A binder for this site on GTP cyclohydrolase 1 from Actinomycetota had to cover a broad patch of leucines, valines and aromatic rings interspersed with arginines and glutamates. Burying nonpolar surface is favorable, but burying a charge without a partner is costly. The starting design was a 76-residue minibinder that approached the patch with three helices. All structures and effects described here came from computation rather than experiment.

Target sequence: MTLTPLRVVRDQGRDLEAAERAAADFLTALGVELDSDSLAETPGRMARAYAELLSPREFRLTTFPNDEGYDELVLARAIPIRSVCEHHLLPFVGVAHVGYLPGTRILGLSKLARVVELFAHGPQVQERLTKQVADWLAEHLRPKGVGVVIEAEHLCMTLRGVRAAGASTITSTLLGELREDPRSRAEFFILAGLGQG

Starting binder: SIKEEFKTLLRLLKRYKKQGDESIAIVLAAGWAIIFYHEYGPKGKKEMQRFMKAFAKFFDNDDDDDDDIFEEFLKQ

Structure prediction before any mutation:
């Protein structure tokens, strides 16, 4: 197995020194006086925080032949989502439940979370993030089915009073057998903790 | 109101800092201070300065001091 090209890599936007200068210039333009000792670290703090949330992490795709014929659902549950809404650059935060029915390839268990992080660490729309993870798995694993559910709170809505604190939005993408077979679909939602129990 | 929104913001900042999601808290604070507060007018310059100082103290301090920092800010 070789390193698989990542769908999106934004190396050009991750110059931390330039980001820190831009943050300082932005705050100054808005009338913030940065020459006070209490605010000297603020532009760097902002730059590093945004860089963490907007920088996809490269990972080596590692898959194995499914020589033992494992044919049950592989599900990674409650993978943290920490992403930034592309409309206002404010966070949305929640969890993803990601599963697949193996075909000829098995993905290393830690890599399901890495696929989510690959797409979450950038400007996003929750529906698109959900679909991107599912499509990536379908393309790279050729599984019998894929299921991705994201449940997240959009903090801009919480702060503006549009939604009560703790309210969330659920999006899902199901492909292949997890889409087509009602029993497999129901099992996926039950194991993800979203089914009627 | 702006005061109710700010109280909600402070609760969220405290939650995410305690959970170890400090980058979420920093981005939330910066975004709120810059985007939303700027929308409420030219007197935002002084309020922006107050917010940025409170946020800097909040992110520089231990969790035990967070309530004191916010309480002092809200008194003004």
């Amino acid at each position: 197995m070789t390193l698989t090209p990542l769908r999106v890599v934004r190396d050009q936007g991750r110059d931390l020194e330039a980001a820190e200068r831009a943050a300082a210039d932005f705050l100054t333009a808005l009338g913030v006086e940065l020459d006070s000792d209490s605010l000297a670290e603020t532009p760097g703090r902002m730059a590093r925080a945004y860089a963490e949330l907007l920088s996809p992490r490269e990972f080596r795709l590692t898959t194995f032949p499914n020589d033992e014929g494992y044919d049950e659902l592989v599900l990674a549950r409650a993978i943290p989502i920490r992403s930034v809404c592309e409309h206002h650059l404010l966070p949305f935060v929640g969890v993803a439940h990601v599963g697949y029915l193996p075909g000829t390839r098995i993905l290393g268990l830690s890599k399901l979370a890495r696929v989510v992080e690959l797409f979450a660490h950038g400007p996003q729309v929750q529906e698109r993030l959900t679909k991107q993870v599912a499509d990536w798995l379908a393309e790279h694993l050729r599984p019998k089915g894929v299921g991705v559910v994201i449940e997240a709170e959009h903090l801009c809505m919480t702060l503006r009073g549009v939604r009560a604190a703790g309210a969330s939005t659920i999006t899902s993408t199901l492909l292949g057998e997890l889409r087509e077979d009602p029993r497999s679909r129901a099992e996926f939602f039950i194991l993800a903790g979203l089914g009627q129990g | 109101s702006i005061k109710e929104e700010f109280k909600t913001l402070l609760r969220l900042l405290k939650r995410y800092k305690k959970q170890g999601d400090e980058s979420i808290a920093i981005v939330l604070a910066a975004g709120w201070a810059i985007i939303f507060y700027h929308e409420y007018g030219p007197k935002g310059k002084k309020e922006m300065q107050r917010f940025m100082k409170a946020f800097a103290k909040f992110f520089d301090n231990d969790d035990d001091d967070d309530d004191d920092i916010f309480e002092e800010f809200l008194k003004q």

Every substitution was made in the binder, and each mutant was compared with the baseline, the best design up to that point. Substitutions came in groups, so their individual roles could only be inferred.

The mutant with serine 23 to alanine, isoleucine 24 to valine and methionine 52 to phenylalanine was predicted to bind the target more avidly than the starting design. Ala23 gave up a hydrogen bond to target Glu52 but stayed against Ala49, Glu52 and Leu53. Val24 kept target Arg82, Pro91 and Val93 while losing Leu53, and Phe52 kept target Leu27 and Val32 while losing Leu39. Binder Ile35 and Phe55 newly reached target Leu90 and Thr42, suggesting that the helices had settled differently. This mutant became the baseline.

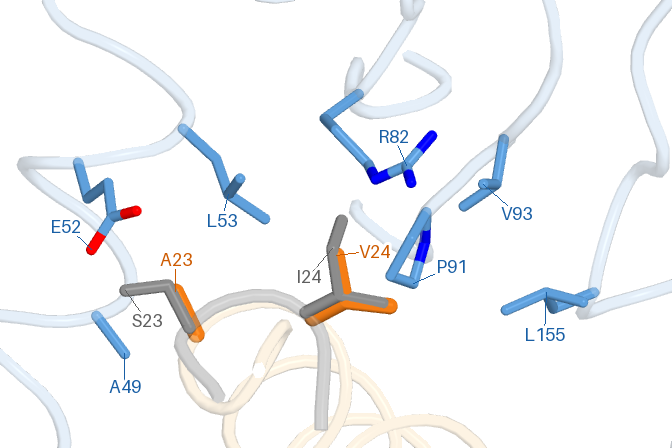
Isoleucine 24 to valine and serine 23 to alanine near target Ala49, Glu52, Leu53 and Pro91, with old side chains gray, new ones orange and target residues blue. Only one of the repeated predictions is pictured each time, with dashes for its possible hydrogen bonds; the discussion ignores those that don't recur across predictions.

Under leucine 12 to lysine, isoleucine 34 to alanine and glutamine 49 to asparagine, predicted affinity went down. Lys12 left target Leu155 and formed a salt bridge with Glu153, while binder Arg15 lost its own, so one ion pair apparently just replaced another. Ala34 still touched target Phe26, and Asn49 added a hydrogen bond to the backbone of target Gly31.

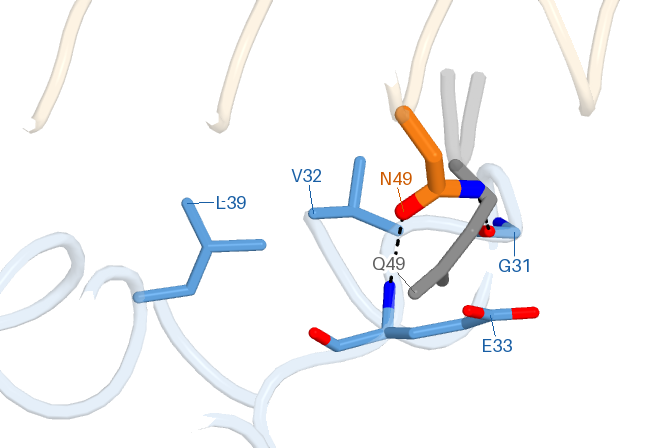
Glutamine 49 to asparagine beside target Gly31, Val32 and Glu33.

Alanine 29 to leucine, tryptophan 32 to tyrosine and isoleucine 35 to alanine amounted to a large downgrade in modelled binding. Position 29 had no lasting target contact in either form, and Tyr32 still met target Leu159. Ala35 no longer reached target Leu90, and binder Phe55 lost target Thr42 and Arg45. Smaller side chains at 32 and 35 may have left nonpolar surface poorly covered.

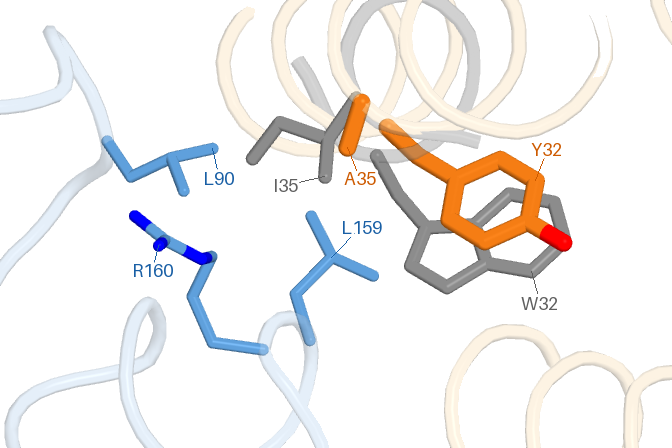
Tryptophan 32 to tyrosine and isoleucine 35 to alanine near target Leu90 and Leu159.

The mutant carrying leucine 28 to phenylalanine, isoleucine 34 to lysine and alanine 56 to serine was expected to bind less avidly than the baseline. Phe28 retained target Pro91, Leu155 and Leu159, Lys34 stayed by target Phe26, and Ser56 gained hydrogen bonds to target Arg45 and the Ser38 backbone. However, binder Thr8, Leu9 and Leu12 all lost target Leu159, perhaps because the new ring nudged the first helix away.

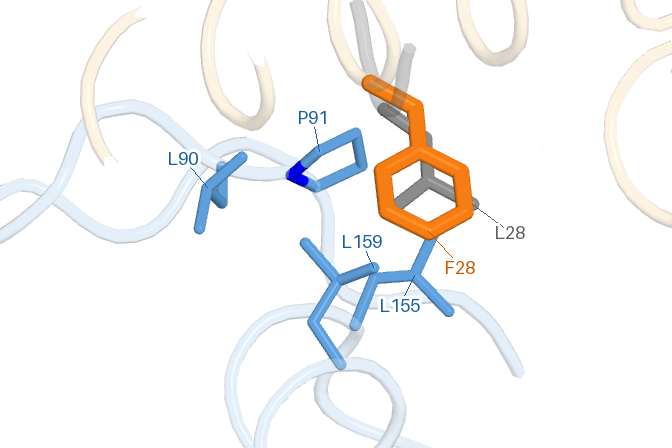
Leucine 28 to phenylalanine among target Pro91, Leu155 and Leu159.

With tyrosine 16 to phenylalanine, aspartate 21 to phenylalanine and tyrosine 37 to alanine, computed affinity fell. Phe16 held the same target residues as the tyrosine, Val93 and Leu155. Phe21 lay against target Arg82 but could not reproduce the aspartate's salt bridge, and Ala37 lost target Leu30. Either loss could have been responsible.

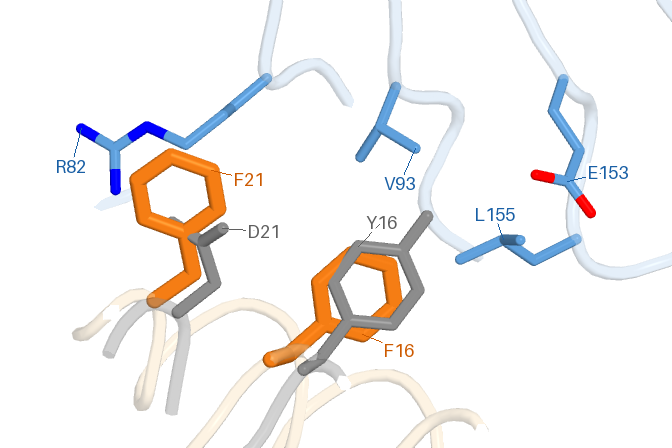
Tyrosine 16 to phenylalanine and aspartate 21 to phenylalanine near target Arg82, Val93 and Leu155.

Alanine 30 to leucine, glycine 31 to arginine and phenylalanine 59 to tyrosine were a severe predicted setback, leaving no reliable model of the complex. In the baseline, Ala30 sat against target Met46, Gly31 grazed target Tyr50 and Leu90, and Phe59 rested on target Arg45. Enlarging two neighbors on the closely approaching second helix plausibly crowded the interface.

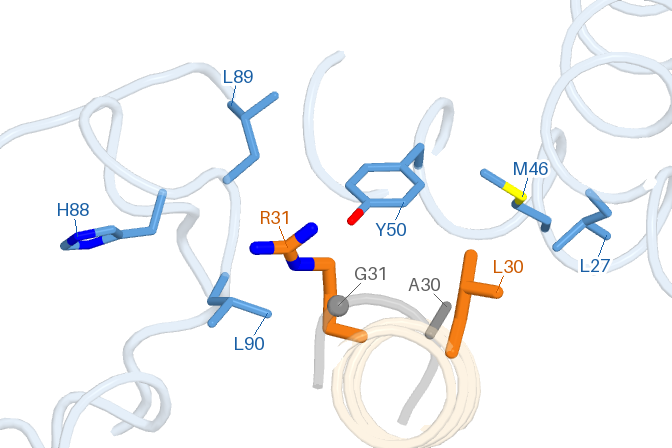
Glycine 31 to arginine and alanine 30 to leucine near target Met46, Tyr50 and Leu90.

The valine 27 to phenylalanine, isoleucine 34 to phenylalanine and glutamine 49 to arginine mutant was predicted to bind far less avidly. Phe27 lost target Ala49 but spread to Leu54, Val84 and Leu89, while binder Ala23 lost target Leu53, hinting that the ring fitted only by shifting its helix. Phe34 kept target Phe26. Arg49 exchanged the hydrogen bond to the target's Glu33 backbone for one to Gly31.

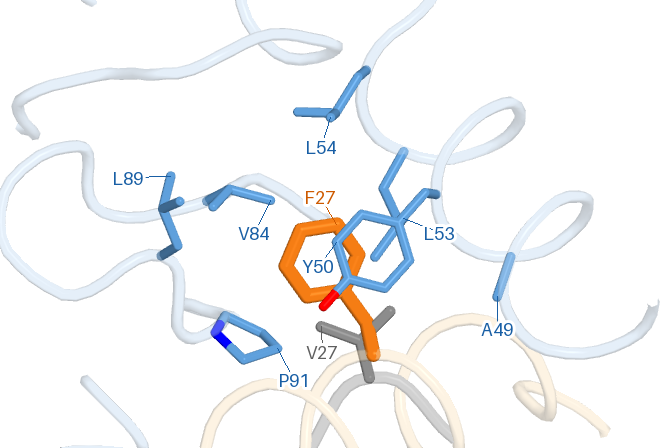
Valine 27 to phenylalanine among target Tyr50, Leu53, Leu89 and Pro91.

Under leucine 9 to tyrosine, valine 24 to leucine and isoleucine 34 to arginine, predicted affinity dropped sharply, and the binder could not be placed with confidence. The original residues had touched target Leu159, the Arg82/Pro91/Val93 cluster and Phe26, respectively. Added bulk or a charge on nonpolar surface might have interfered, but there were no new contacts to check.

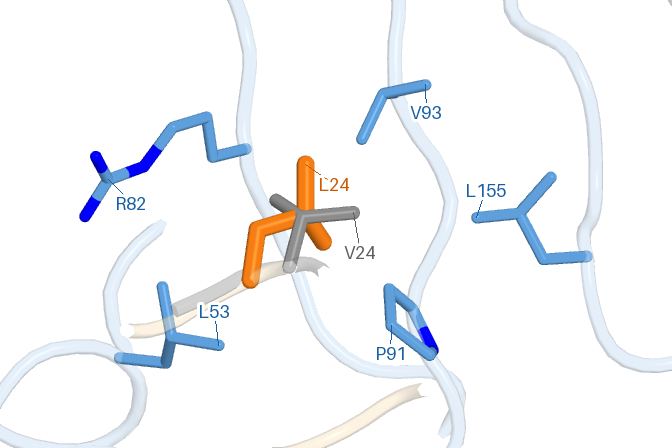
Valine 24 to leucine near target Arg82, Pro91 and Val93.

Leucine 12 to arginine, phenylalanine 52 to valine and alanine 56 to valine made for a major downgrade in computed binding. Arg12 paired with target Glu153 and touched Thr158 but abandoned Leu155 and Leu159. As with lysine here, a salt bridge seemed poor compensation for lost leucine packing. Val52 fell short of target Leu27, and although Val56 met target Leu39, neighboring binder Phe55 lost its hold on target Thr42 and Arg45.

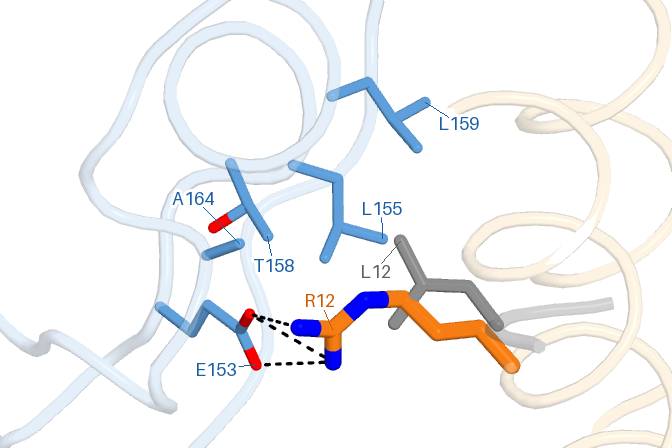
Leucine 12 to arginine near target Glu153, Leu155, Thr158 and Leu159.

The mutant combining alanine 23 to arginine, tyrosine 37 to valine and glutamine 49 to asparagine was expected to bind much more weakly. Arg23 formed a salt bridge with target Glu52 but lost Leu53, and binder Val24 slipped off target Val93. Val37 and Asn49 preserved their predecessors' contacts. The long arginine may have disturbed the seating of the start of the second helix.

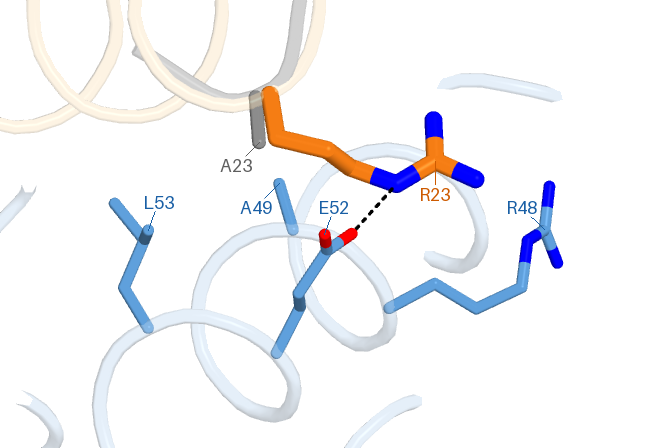
Alanine 23 to arginine beside target Ala49, Glu52 and Leu53.

With lysine 53 to leucine, phenylalanine 55 to tryptophan and aspartate 60 to tyrosine, modelled affinity declined. Leu53 of the binder touched target Leu39 as the lysine had. Trp55 kept target Thr42 but lost Arg45, and Tyr60 replaced a salt bridge to that arginine with nonionic contact. Leaving Arg45 without this countercharge was a plausible cost.

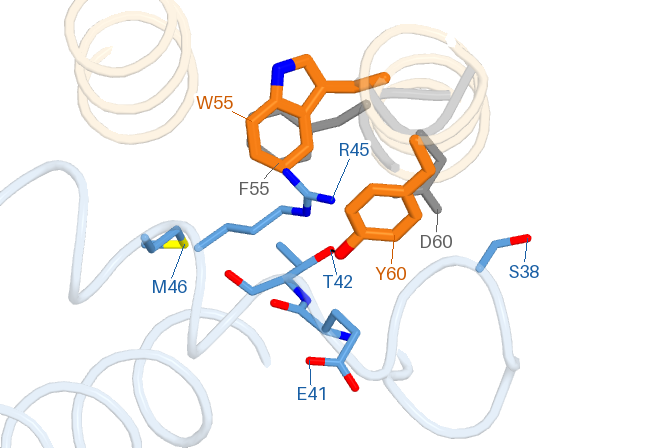
Aspartate 60 to tyrosine and phenylalanine 55 to tryptophan near target Thr42 and Arg45.

Glutamate 5 to glutamine, threonine 8 to glutamine and methionine 48 to tyrosine came out as a predicted downgrade. Gln8 maintained contact with target Thr158 and Leu159. Gln5, however, only skimmed target Leu159 and Arg160, and Tyr48 only skimmed target Val32, where the originals had sat firmly. Both edges of the interface appeared to loosen.

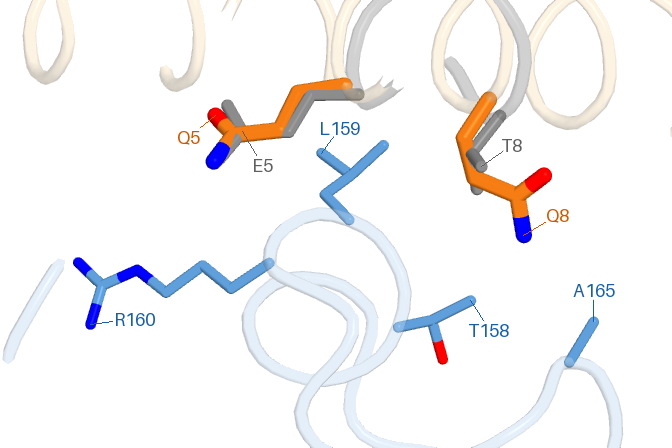
Threonine 8 to glutamine and glutamate 5 to glutamine near target Thr158, Leu159 and Arg160.

The glutamate 5 to aspartate, tryptophan 32 to valine and glutamine 49 to methionine mutant was modelled as binding far less avidly. The shorter Asp5 lost target Arg160 and hardly reached Leu159. Binder Val32 still touched target Leu159, though with a much smaller side chain. Met49 moved to target Gly31 and, lacking an amide, could not keep the hydrogen bond to the Glu33 backbone.

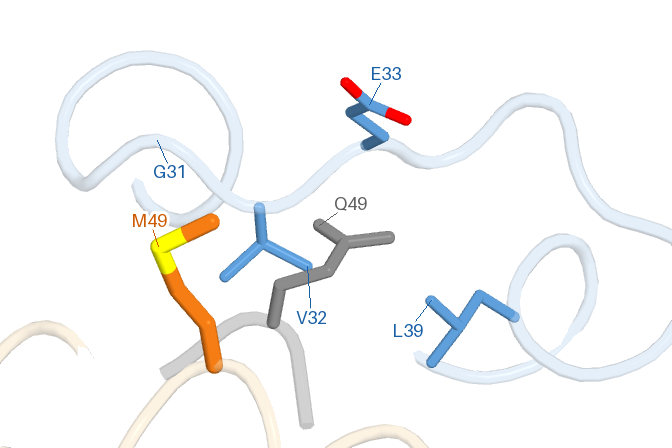
Glutamine 49 to methionine beside target Gly31, Val32 and Glu33.

Under valine 27 to isoleucine, glycine 31 to phenylalanine and isoleucine 34 to lysine, predicted affinity fell steeply, and no dependable binding arrangement emerged. Val27 had nestled among target Ala49, Tyr50, Leu53 and Pro91, with Gly31 close to target Tyr50 and Leu90. Extra bulk at either might have obstructed docking, while Lys34 brought a charge to the position facing target Phe26.

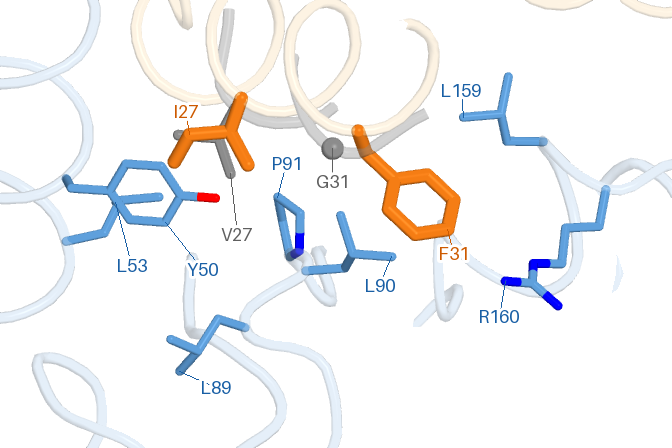
Valine 27 to isoleucine and glycine 31 to phenylalanine near target Tyr50, Leu90 and Pro91.

Valine 27 to alanine, isoleucine 35 to alanine and glutamine 49 to asparagine added up to a large loss in expected binding. Ala27 kept target Tyr50 and Pro91 and gained a backbone hydrogen bond with Tyr50, but lost Ala49 and Leu53. Ala35 again lost target Leu90. The extra contacts of Asn49 with target Gly31 and Val32 apparently could not offset the thinner nonpolar core.

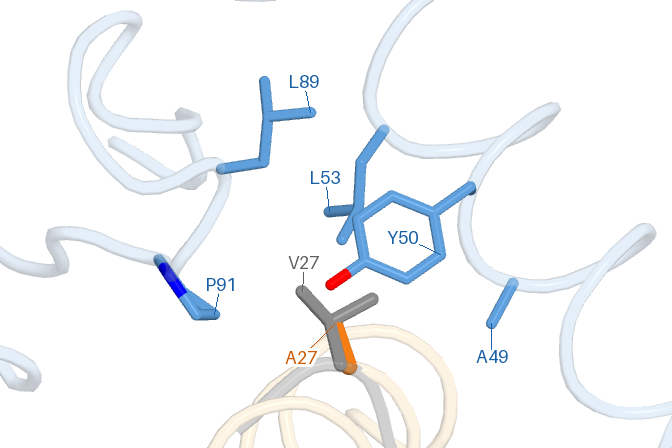
Valine 27 to alanine among target Ala49, Tyr50, Leu53 and Pro91.

The mutant with tyrosine 16 to phenylalanine, histidine 38 to lysine and lysine 45 to arginine was predicted to bind more avidly than the baseline. Phe16 stayed on target Val93 and Leu155, position 38 remained without a lasting target contact, and binder Arg45 left target Gly31 to brush Leu30. Binder Leu12, Val24 and Ile26 gained target Thr158, Leu53 and Met46, respectively, while Ile35, Met48 and Phe55 each shed a contact. These shifts did not clearly explain the gain, and Phe16 had also appeared in a weaker mutant. All three substitutions entered the new baseline.

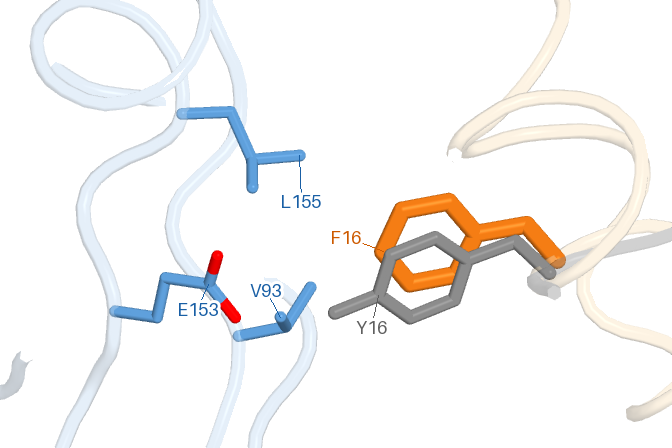
Tyrosine 16 to phenylalanine near target Val93, Glu153 and Leu155.

With tryptophan 32 to tyrosine, glutamine 49 to asparagine and aspartate 62 to glutamate, computed affinity went down from this new baseline. Tyr32 still met target Leu159, but binder Leu28 lost it, perhaps through repacking around the smaller ring. Asn49 kept the hydrogen bond to the target's Glu33 backbone while losing its other contact with that residue. Position 62 never steadily engaged the target.

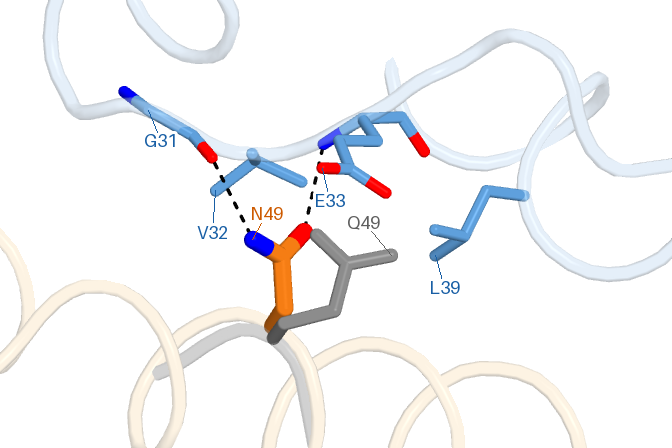
Glutamine 49 to asparagine beside target Val32 and Glu33.

Leucine 9 to valine, glycine 31 to tryptophan and phenylalanine 59 to glutamate were a substantial downgrade in predicted binding. Trp31 reached target Leu90 and Leu159, but Val9 scarcely touched Leu159, and binder Thr8 and Leu12 lost target Thr158 and Leu159, respectively. The indole may have wedged the first helix away. Glu59, despite its complementary charge, only grazed target Arg45, where the phenylalanine had lain firmly.

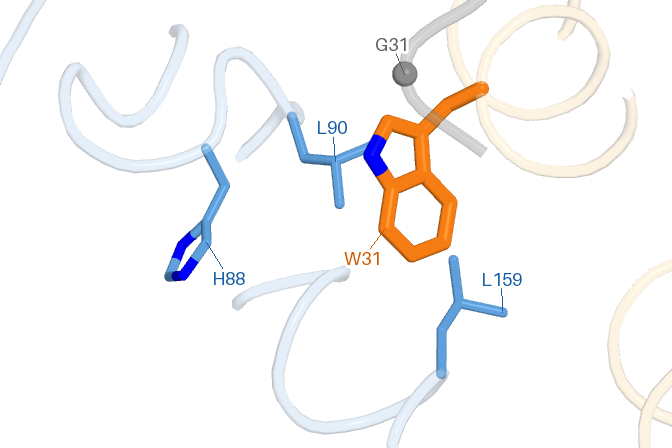
Glycine 31 to tryptophan near target His88, Leu90 and Leu159.

The best design overall combined serine 23 to alanine, isoleucine 24 to valine and methionine 52 to phenylalanine with tyrosine 16 to phenylalanine, histidine 38 to lysine and lysine 45 to arginine. It was predicted to bind better than the starting design, with a confidently modelled interface.

Final binder: SIKEEFKTLLRLLKRFKKQGDEAVAIVLAAGWAIIFYKEYGPKGRKEMQRFFKAFAKFFDNDDDDDDDIFEEFLKQ

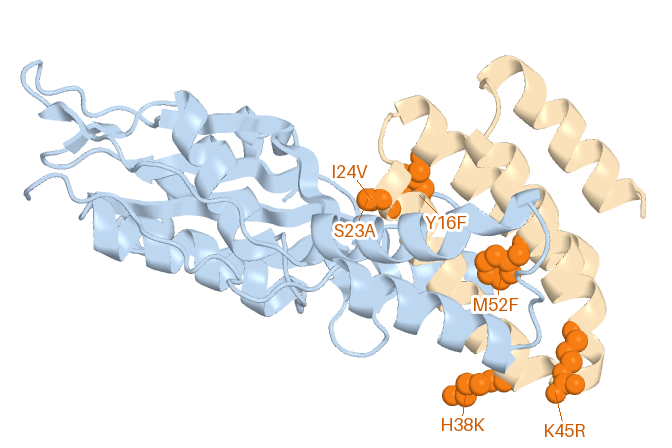
The whole final complex, with the target pale blue, the binder pale orange and the side chains that differ from the start as orange spheres.

The predictions favored a closely fitted nonpolar second helix: small Ala23 and Val24 near target Leu53, Val27 between target Tyr50 and Pro91, and minimal bulk at binder positions 30 and 31. Around target Leu155 and Leu159, they favored binder Leu9, Leu12, Phe16, Leu28 and Trp32. Elsewhere, binder Ile34, Tyr37 and Phe52 covered target Phe26, Leu30 and Leu27, and the isoleucine at 35 was worth retaining.

The preferred polar contacts lay at the rim: binder Arg15 with target Glu153, binder Asp21 with target Arg82, binder Asp60 and the Phe59 ring with target Arg45, and binder Gln49 with the target's Glu33 backbone. With the caveat that no substitution was tested alone, the predictions argued against enlarging Gly31, resizing Val27, shrinking Trp32 or Ile35, removing the acids that faced target arginines, and trading nonpolar packing at positions 12 or 23 for a new salt bridge.